Mutating a minibinder against a Sutterella wadsworthensis response regulator

The target is a response regulator transcription factor from Sutterella wadsworthensis, possibly a single domain of it.

Target sequence: MTAKPLIRIVDDDEALTASSAMLLEAMGWDVAVWHSGGAFLDEADLMRPGCLVLDVRMPGLTGLDVQAELERRGSNLPILFLSAHGSHSDGCACHAPRRSRLSRKTR

Starting minibinder: QARRELSAAELVRLAIEFFLSALPELPEISERLEREGLDYVEFEADYGGYRFEIRYDARTNTLWLERAEPAAAAQ

The two are predicted to dock like this:
Amino acid sequence: MTAKPLIRIVDDDEALTASSAMLLEAMGWDVAVWHSGGAFLDEADLMRPGCLVLDVRMPGLTGLDVQAELERRGSNLPILFLSAHGSHSDGCACHAPRRSRLSRKTR
Amino acid sequence: QARRELSAAELVRLAIEFFLSALPELPEISERLEREGLDYVEFEADYGGYRFEIRYDARTNTLWLERAEPAAAAQ
């Protein structure tokens, strides 16, 4: 009865998340969606294996606020921040080579 | 700028698929970063016709999708 890993999506754009969830569910993934960081932190099952997809900019709690709270709770869920349509900033300047090419084709 | 791009939902789905394919490799990457005293690594990946510029931050087990663009012309 164990379901597949749970993909958790947190993004205040309801149309985008619904469309994204539909596409992933059509591919056979289990998906849960929240439209705010607060709702996610109040409701989500963090113990089921899987991942978390976070939009960086949300009203109220940002993706960074959610990440910080997950760290406080001891969660090590892998997180994907979606910033393809915007920019992000980070104070840490540690760097590594930008020459790696990772191509993952499952088939 | 591409004339035919994936919709936002399609791009999000593609990015998530890439992320899922990368998940099994993250522990090894994190271990290497810890061993080298580094907080993050940046790299490029081609997936599903798109080129992703990615930052993986081992402190938070987080992938940042910094940029996504078509690797080839859209059809």

All structures and binding effects here are predicted by computation, and none was measured.

1. How do E44D and T60V affect the starting design, our first lead? Result: Predicted binding is essentially unchanged, and the lead stays. The binder's Glu44 only grazes target Arg101 and Leu102, and the shorter Asp makes no lasting contact. In a binder loop, Val60 lacks the hydroxyl with which Thr60 hydrogen-bonds to target Gln67, and merely brushes Gln67 and Glu71 as the pose shifts. That bond appears dispensable.

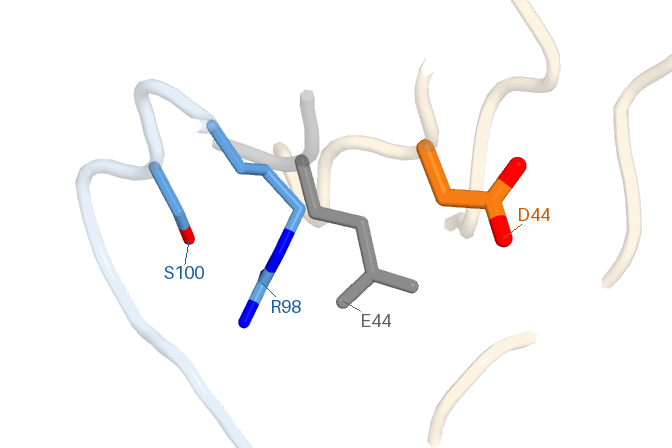
E44D near target Arg98 and Ser100, with the old side chain gray, the new one orange and target residues blue. Only one of the repeated predictions is pictured each time, with dashes for its possible hydrogen bonds; a bond that most other predictions lack is treated as absent in the text.

2. What follows from L11H, F43M and T62I? Result: This candidate is a much poorer predicted binder and is dropped. On the binder's third strand, Ile62 keeps Thr62's contacts with target Ile79 and Phe81 but cannot hydrogen-bond to Gln67. Met43 gives up Phe43's contact with target Leu102, and binder Leu63 loses target Leu80. Position 11 has no steady contact either way. The lost bond or the lost nonpolar packing could be responsible.

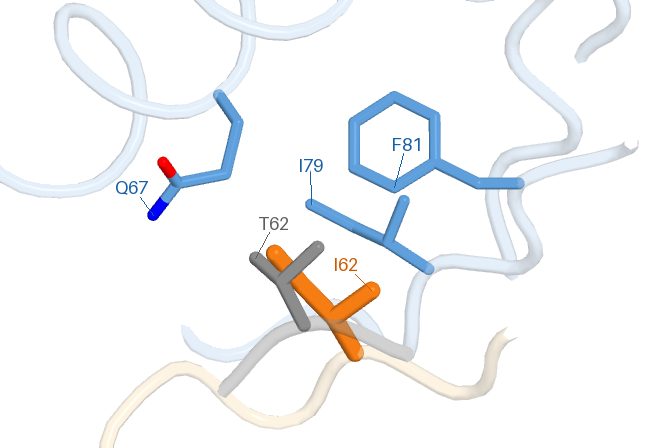
T62I beside target Gln67, Ile79 and Phe81.

3. What about L38R and E42D together with T60V? Result: The combination is predicted to be neutral, so the current lead stands. Binder Arg38 loses Leu38's faint touch on target His95, while Asp42 just reaches target Arg98 and Ser100. Val60 rests against target Gln67 without a hydrogen bond. Binder Leu63 again loses target Leu80, so that loss need not be costly.

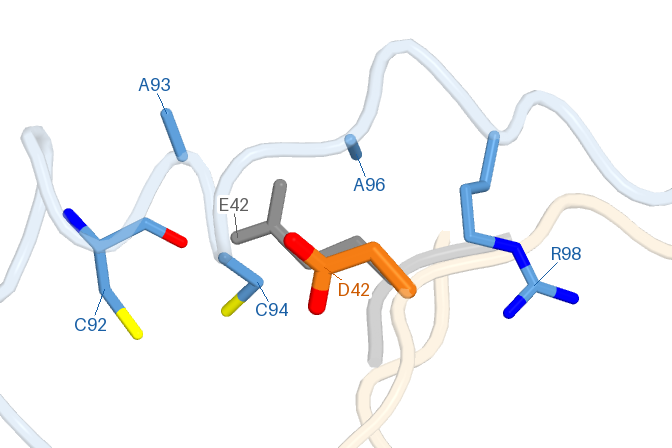
E42D near target Cys92, Ala93, Cys94, Ala96 and Arg98.

4. How does the current lead respond to E10D, S21N and L38K? Result: These mutations are predicted to be harmless, but are not kept. The pose shifts, and binder Asp10 grazes target Leu23. Asn21 and Lys38 lose the marginal contacts that Ser21 and Leu38 make with target Arg104 and His95. All three sit at the fringe of the interface, which may explain the tolerance.

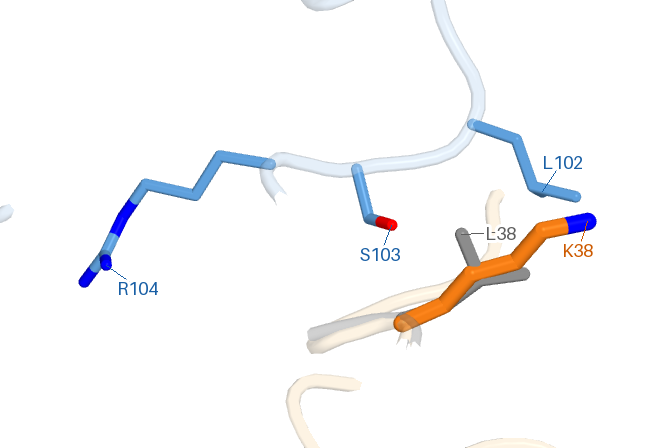
L38K with target Leu102, Ser103 and Arg104, the old binder laid onto the new pose.

5. What happens when T60V is paired with L65V? Result: Predicted binding is about the same, and the current lead remains. Binder Val60 again touches target Gln67 without bonding to it. On the third strand, Val65 keeps Leu65's backbone hydrogen bonding with target Phe81, extends it to Ser83 and Ala84, and nestles against Leu82. Valine suits strands, yet these added contacts bring no net gain here.

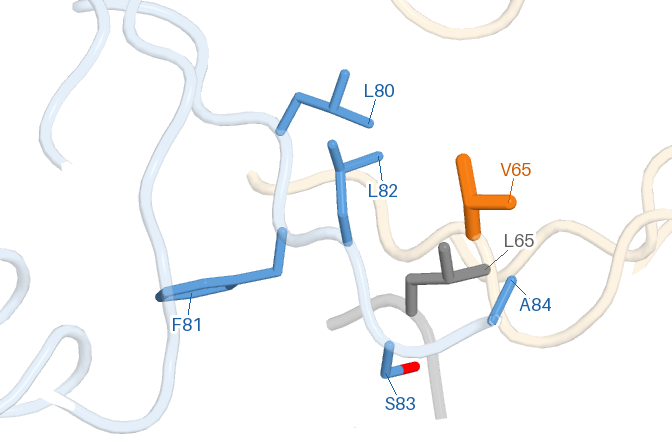
L65V alongside target Leu80, Phe81, Leu82, Ser83 and Ala84.

6. What do I16T and F18A do in the binder's first helix? Result: The pair is predicted to be deleterious and is set aside. Thr16 retains Ile16's contacts with target Leu24 and Val53 and adds Ile7. Elsewhere, binder Val12 loses target Leu16, and binder Thr62 loses its hydrogen bond to target Gln67. Phe18 has no steady target contact, but removing its large ring might loosen the binder's own fold.

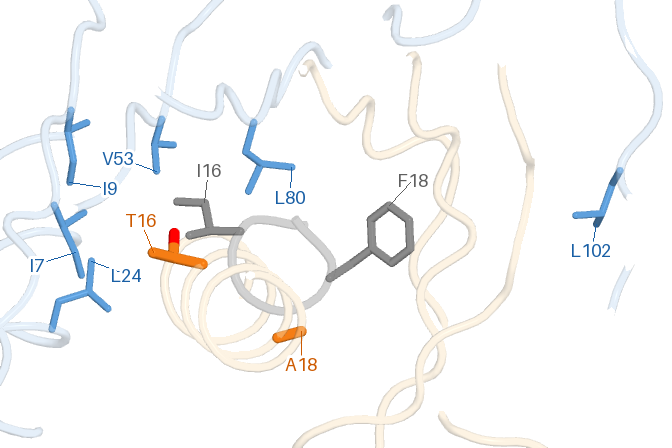
I16T and F18A with target Ile7, Ile9, Leu24, Val53, Leu80 and Leu102.

7. How does a candidate with S21D, L23W and W64Y compare? Result: Predicted binding is reduced, so nothing carries forward. Binder Trp23 keeps Leu23's contact with target Pro78 and also reaches Pro5 and Gly50. Tyr64 still meets target Phe81 but loses Leu64, which the larger Trp64 covers. Asp21 loses a slight contact with target Arg104. Less nonpolar coverage at position 64 is one possible cause, and bulk at 23 another.

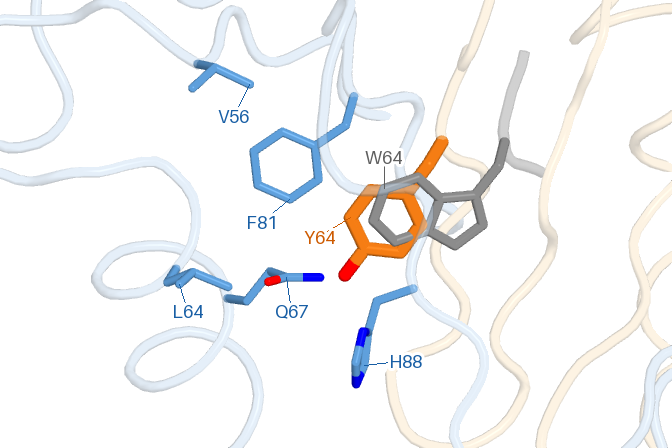
W64Y among target Val56, Leu64, Gln67, Phe81 and His88.

8. And if L23W comes with R51V and R55F? Result: The candidate is a poorer predicted binder than the current lead, which stays. On the binder's second strand, Val51 removes a like-charge pairing with target Arg101, but Phe55 trades Arg55's salt bridge with target Asp90 for contact with His88. Trp23 lies against target Gly50 and Pro78, the pose shifts, and binder Leu63 loses target Leu80. Both Trp23 candidates fare worse, casting suspicion on its size without isolating it.

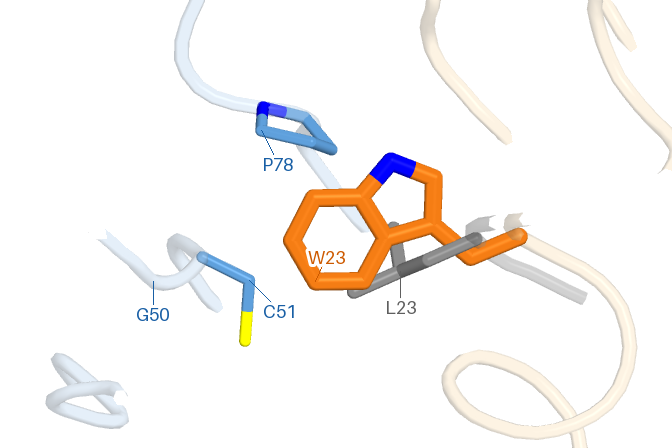
L23W next to target Gly50, Cys51 and Pro78.

9. What is the effect of A22P with T60H? Result: They are predicted to be very harmful and are discarded. Binder His60 loses the hydrogen bond to target Gln67 and only skims Gln67 and Glu71, much as Val60 does in candidate 1. Pro22 gains a faint contact with target Arg104, but proline lacks the backbone NH that a helix uses and may distort this one. Consistent with that, binder Leu23 moves from target Pro78 to Arg104.

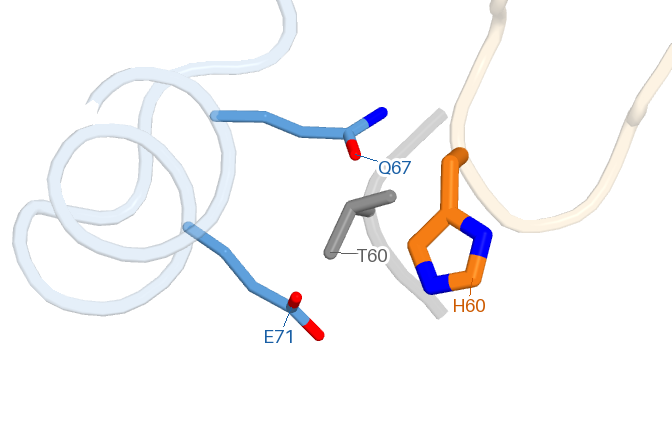
T60H facing target Gln67 and Glu71.

10. Where do L11A, E42Q and T62Y take the design? Result: Predicted binding is greatly reduced, and the current lead is retained. No reliable pose emerges, so the new contacts cannot be read. Binder Leu11 and Glu42 have no steady target contacts to lose, whereas Thr62 sits against target Gln67, Ile79 and Phe81. Tyrosine may be too large there. Both candidates that replace Thr62 fare much worse, though each carries other mutations.

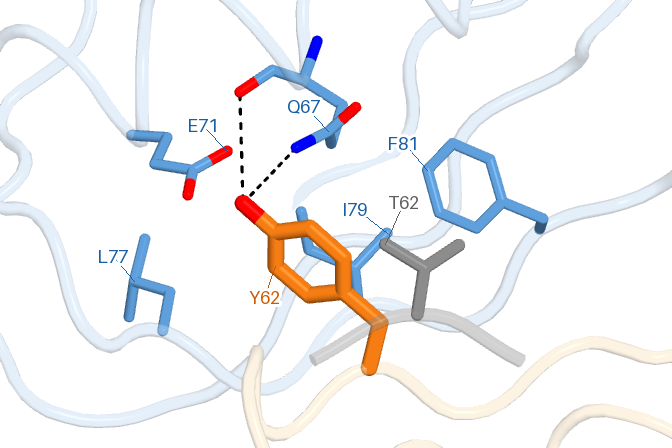
T62Y with target Gln67, Glu71, Leu77, Ile79 and Phe81.

11. What comes of combining I16T and L65V? Result: This is a better predicted binder and becomes the current lead. Binder Thr16 contacts target Ile7 as well as Leu24 and Val53, while Val65 keeps its backbone bonding to target Phe81 and adds contact with Leu82. Binder Glu17 gains a hydrogen bond to target Trp29 and binder Leu20 reaches target Cys51, although Val12 loses target Leu16. The smaller side chains may let helix and strand settle together. Neither mutation gave a gain with its earlier partner, so the credit goes to the pair.

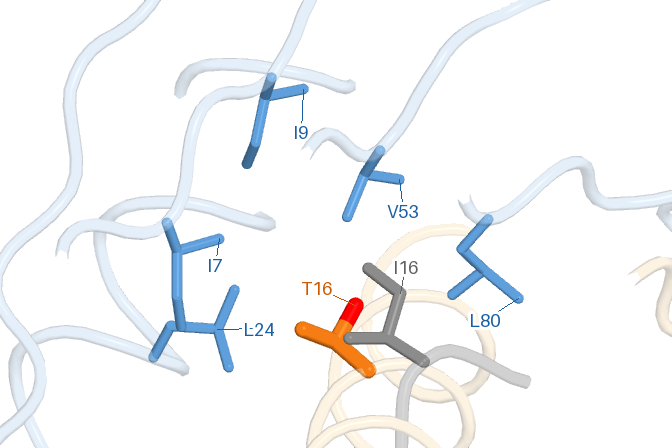
I16T among target Ile7, Ile9, Leu24, Val53 and Leu80.

12. How does this lead take L11Q, R13A and F19N? Result: The set is predicted to be harmful and is not adopted. Binder Phe19 spans target Cys51, Pro78, Ile79 and Leu80, but the smaller, polar Asn19 retains only Leu80, and the pose shifts. Ala13 preserves Arg13's contacts with target Leu23 and Leu24, and Gln11 loses just a light touch on target His85. Uncovering the nonpolar patch beneath Phe19 is the likeliest cost.

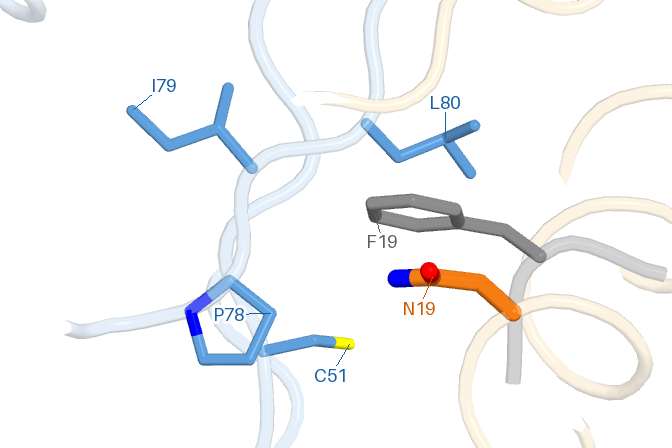
F19N beside target Cys51, Pro78, Ile79 and Leu80.

13. What about R13S and F19P at two of the same positions? Result: Predicted binding is sharply reduced, leaving the current lead in place. Binder Ser13 still meets target Leu23 and Leu24 and adds a hydrogen bond to the backbone of target Ser20. Pro19, like Asn19, keeps only target Leu80, and it may also kink the helix. The pose shifts, with binder Glu17 losing target Met27 and Leu63 losing target Leu80.

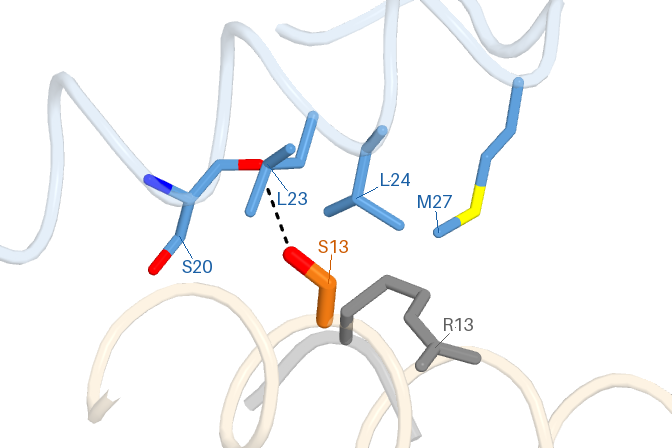
R13S near target Ser20, Leu23, Leu24 and Met27.

14. What do F43I and D46R change on the binder's first strand? Result: They are predicted to be neutral and are not carried forward. Ile43 contacts target Leu102 just as Phe43 does, suggesting that an aromatic ring is not required. Position 46 has no steady target contact with either charge, which may be why the reversal is tolerated.

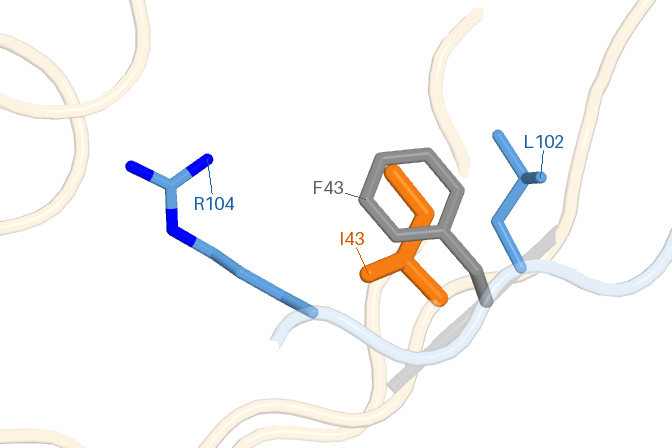
F43I with target Leu102 and Arg104.

15. How do A8R, L38R and E44D fare together? Result: They are predicted to be beneficial, and this candidate is now the current lead. In the binder's first helix, Ala8 hardly reaches target Leu16, whereas Arg8 lies against it, plausibly using the nonpolar stretch of its long side chain. Positions 38 and 44 have no steady target contact before or after. L38R and E44D each appeared in neutral candidates, which points toward Arg8, but A8R is never tested alone.

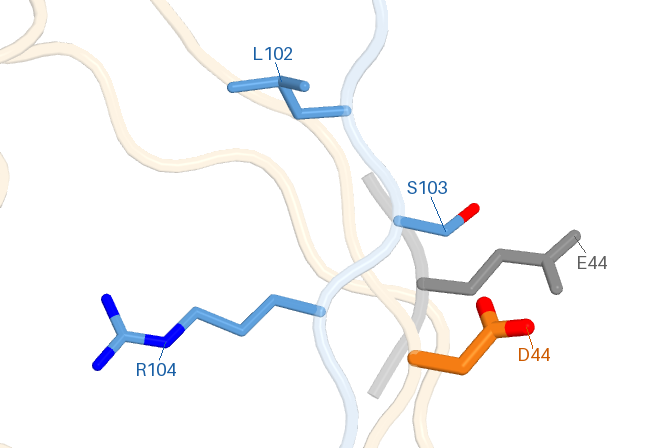
E44D near target Leu102, Ser103 and Arg104.

16. What happens with L20M and E42D? Result: Predicted binding is about unchanged, so the current lead holds. Binder Met20 keeps Leu20's contacts with target Ile7 and Trp29 and extends to Pro5, Gly50 and Cys51. As the pose shifts, Asp42 contacts target Arg99 where Glu42 only brushes Ser100 and Arg101. Flexible methionine seems to fit this nonpolar site, but the wider contact yields no clear advantage.

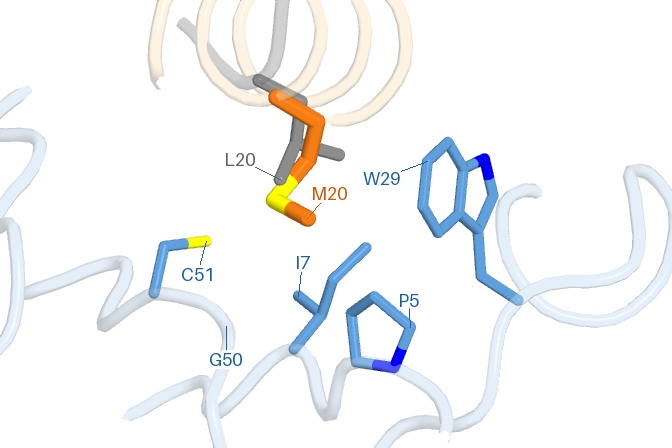
L20M among target Pro5, Ile7, Trp29, Gly50 and Cys51.

The best design overall is candidate 15, which carries A8R, I16T, L38R, E44D and L65V. It is a better predicted binder than the starting design, and its interface is modelled with confidence.

Final sequence: QARRELSRAELVRLATEFFLSALPELPEISERLEREGRDYVEFDADYGGYRFEIRYDARTNTLWVERAEPAAAAQ

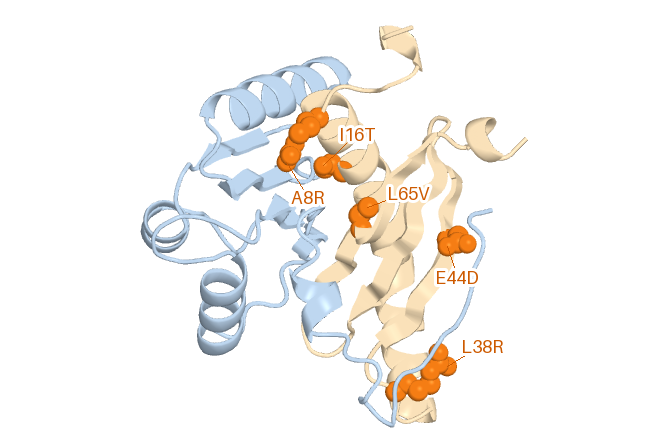
The whole final complex, with the target pale blue, the binder pale orange and side chains that differ from the start as orange spheres.

The predictions favor a binder that lays a helix across the target's nonpolar face and pairs a strand with target Ile79 and Phe81. Along the helix, they favor a long side chain such as Arg8 over target Leu16, a compact Thr16 against target Ile7, Leu24 and Val53, and an aromatic Phe19 over target Cys51 and Pro78 through Leu80. Leu or Met at binder position 20 covers target Ile7 and Trp29, and Leu23 suits target Pro78. Binder Glu17 hydrogen-bonds to target Trp29, and Glu25 forms a salt bridge with target Arg104.

On the strand, binder Asn61, Leu63 and Val65 supply the backbone pairing. The favored side chains are a small, hydrogen-bonding Thr62 beside target Gln67, a broad Trp64 over target Val56, Leu64 and Phe81, and Val65 against target Leu82, in combination with Thr16. Binder positions 38, 42, 44 and 46 look permissive, and position 60 accepts valine.

The predictions argue against proline in the binding helix, a smaller residue in place of Phe19, bulkier replacements for Thr62 and tryptophan at position 23, and less firmly against trimming Phe18 or Trp64 or replacing Arg55. Each of these warnings is an inference from candidates with several mutations.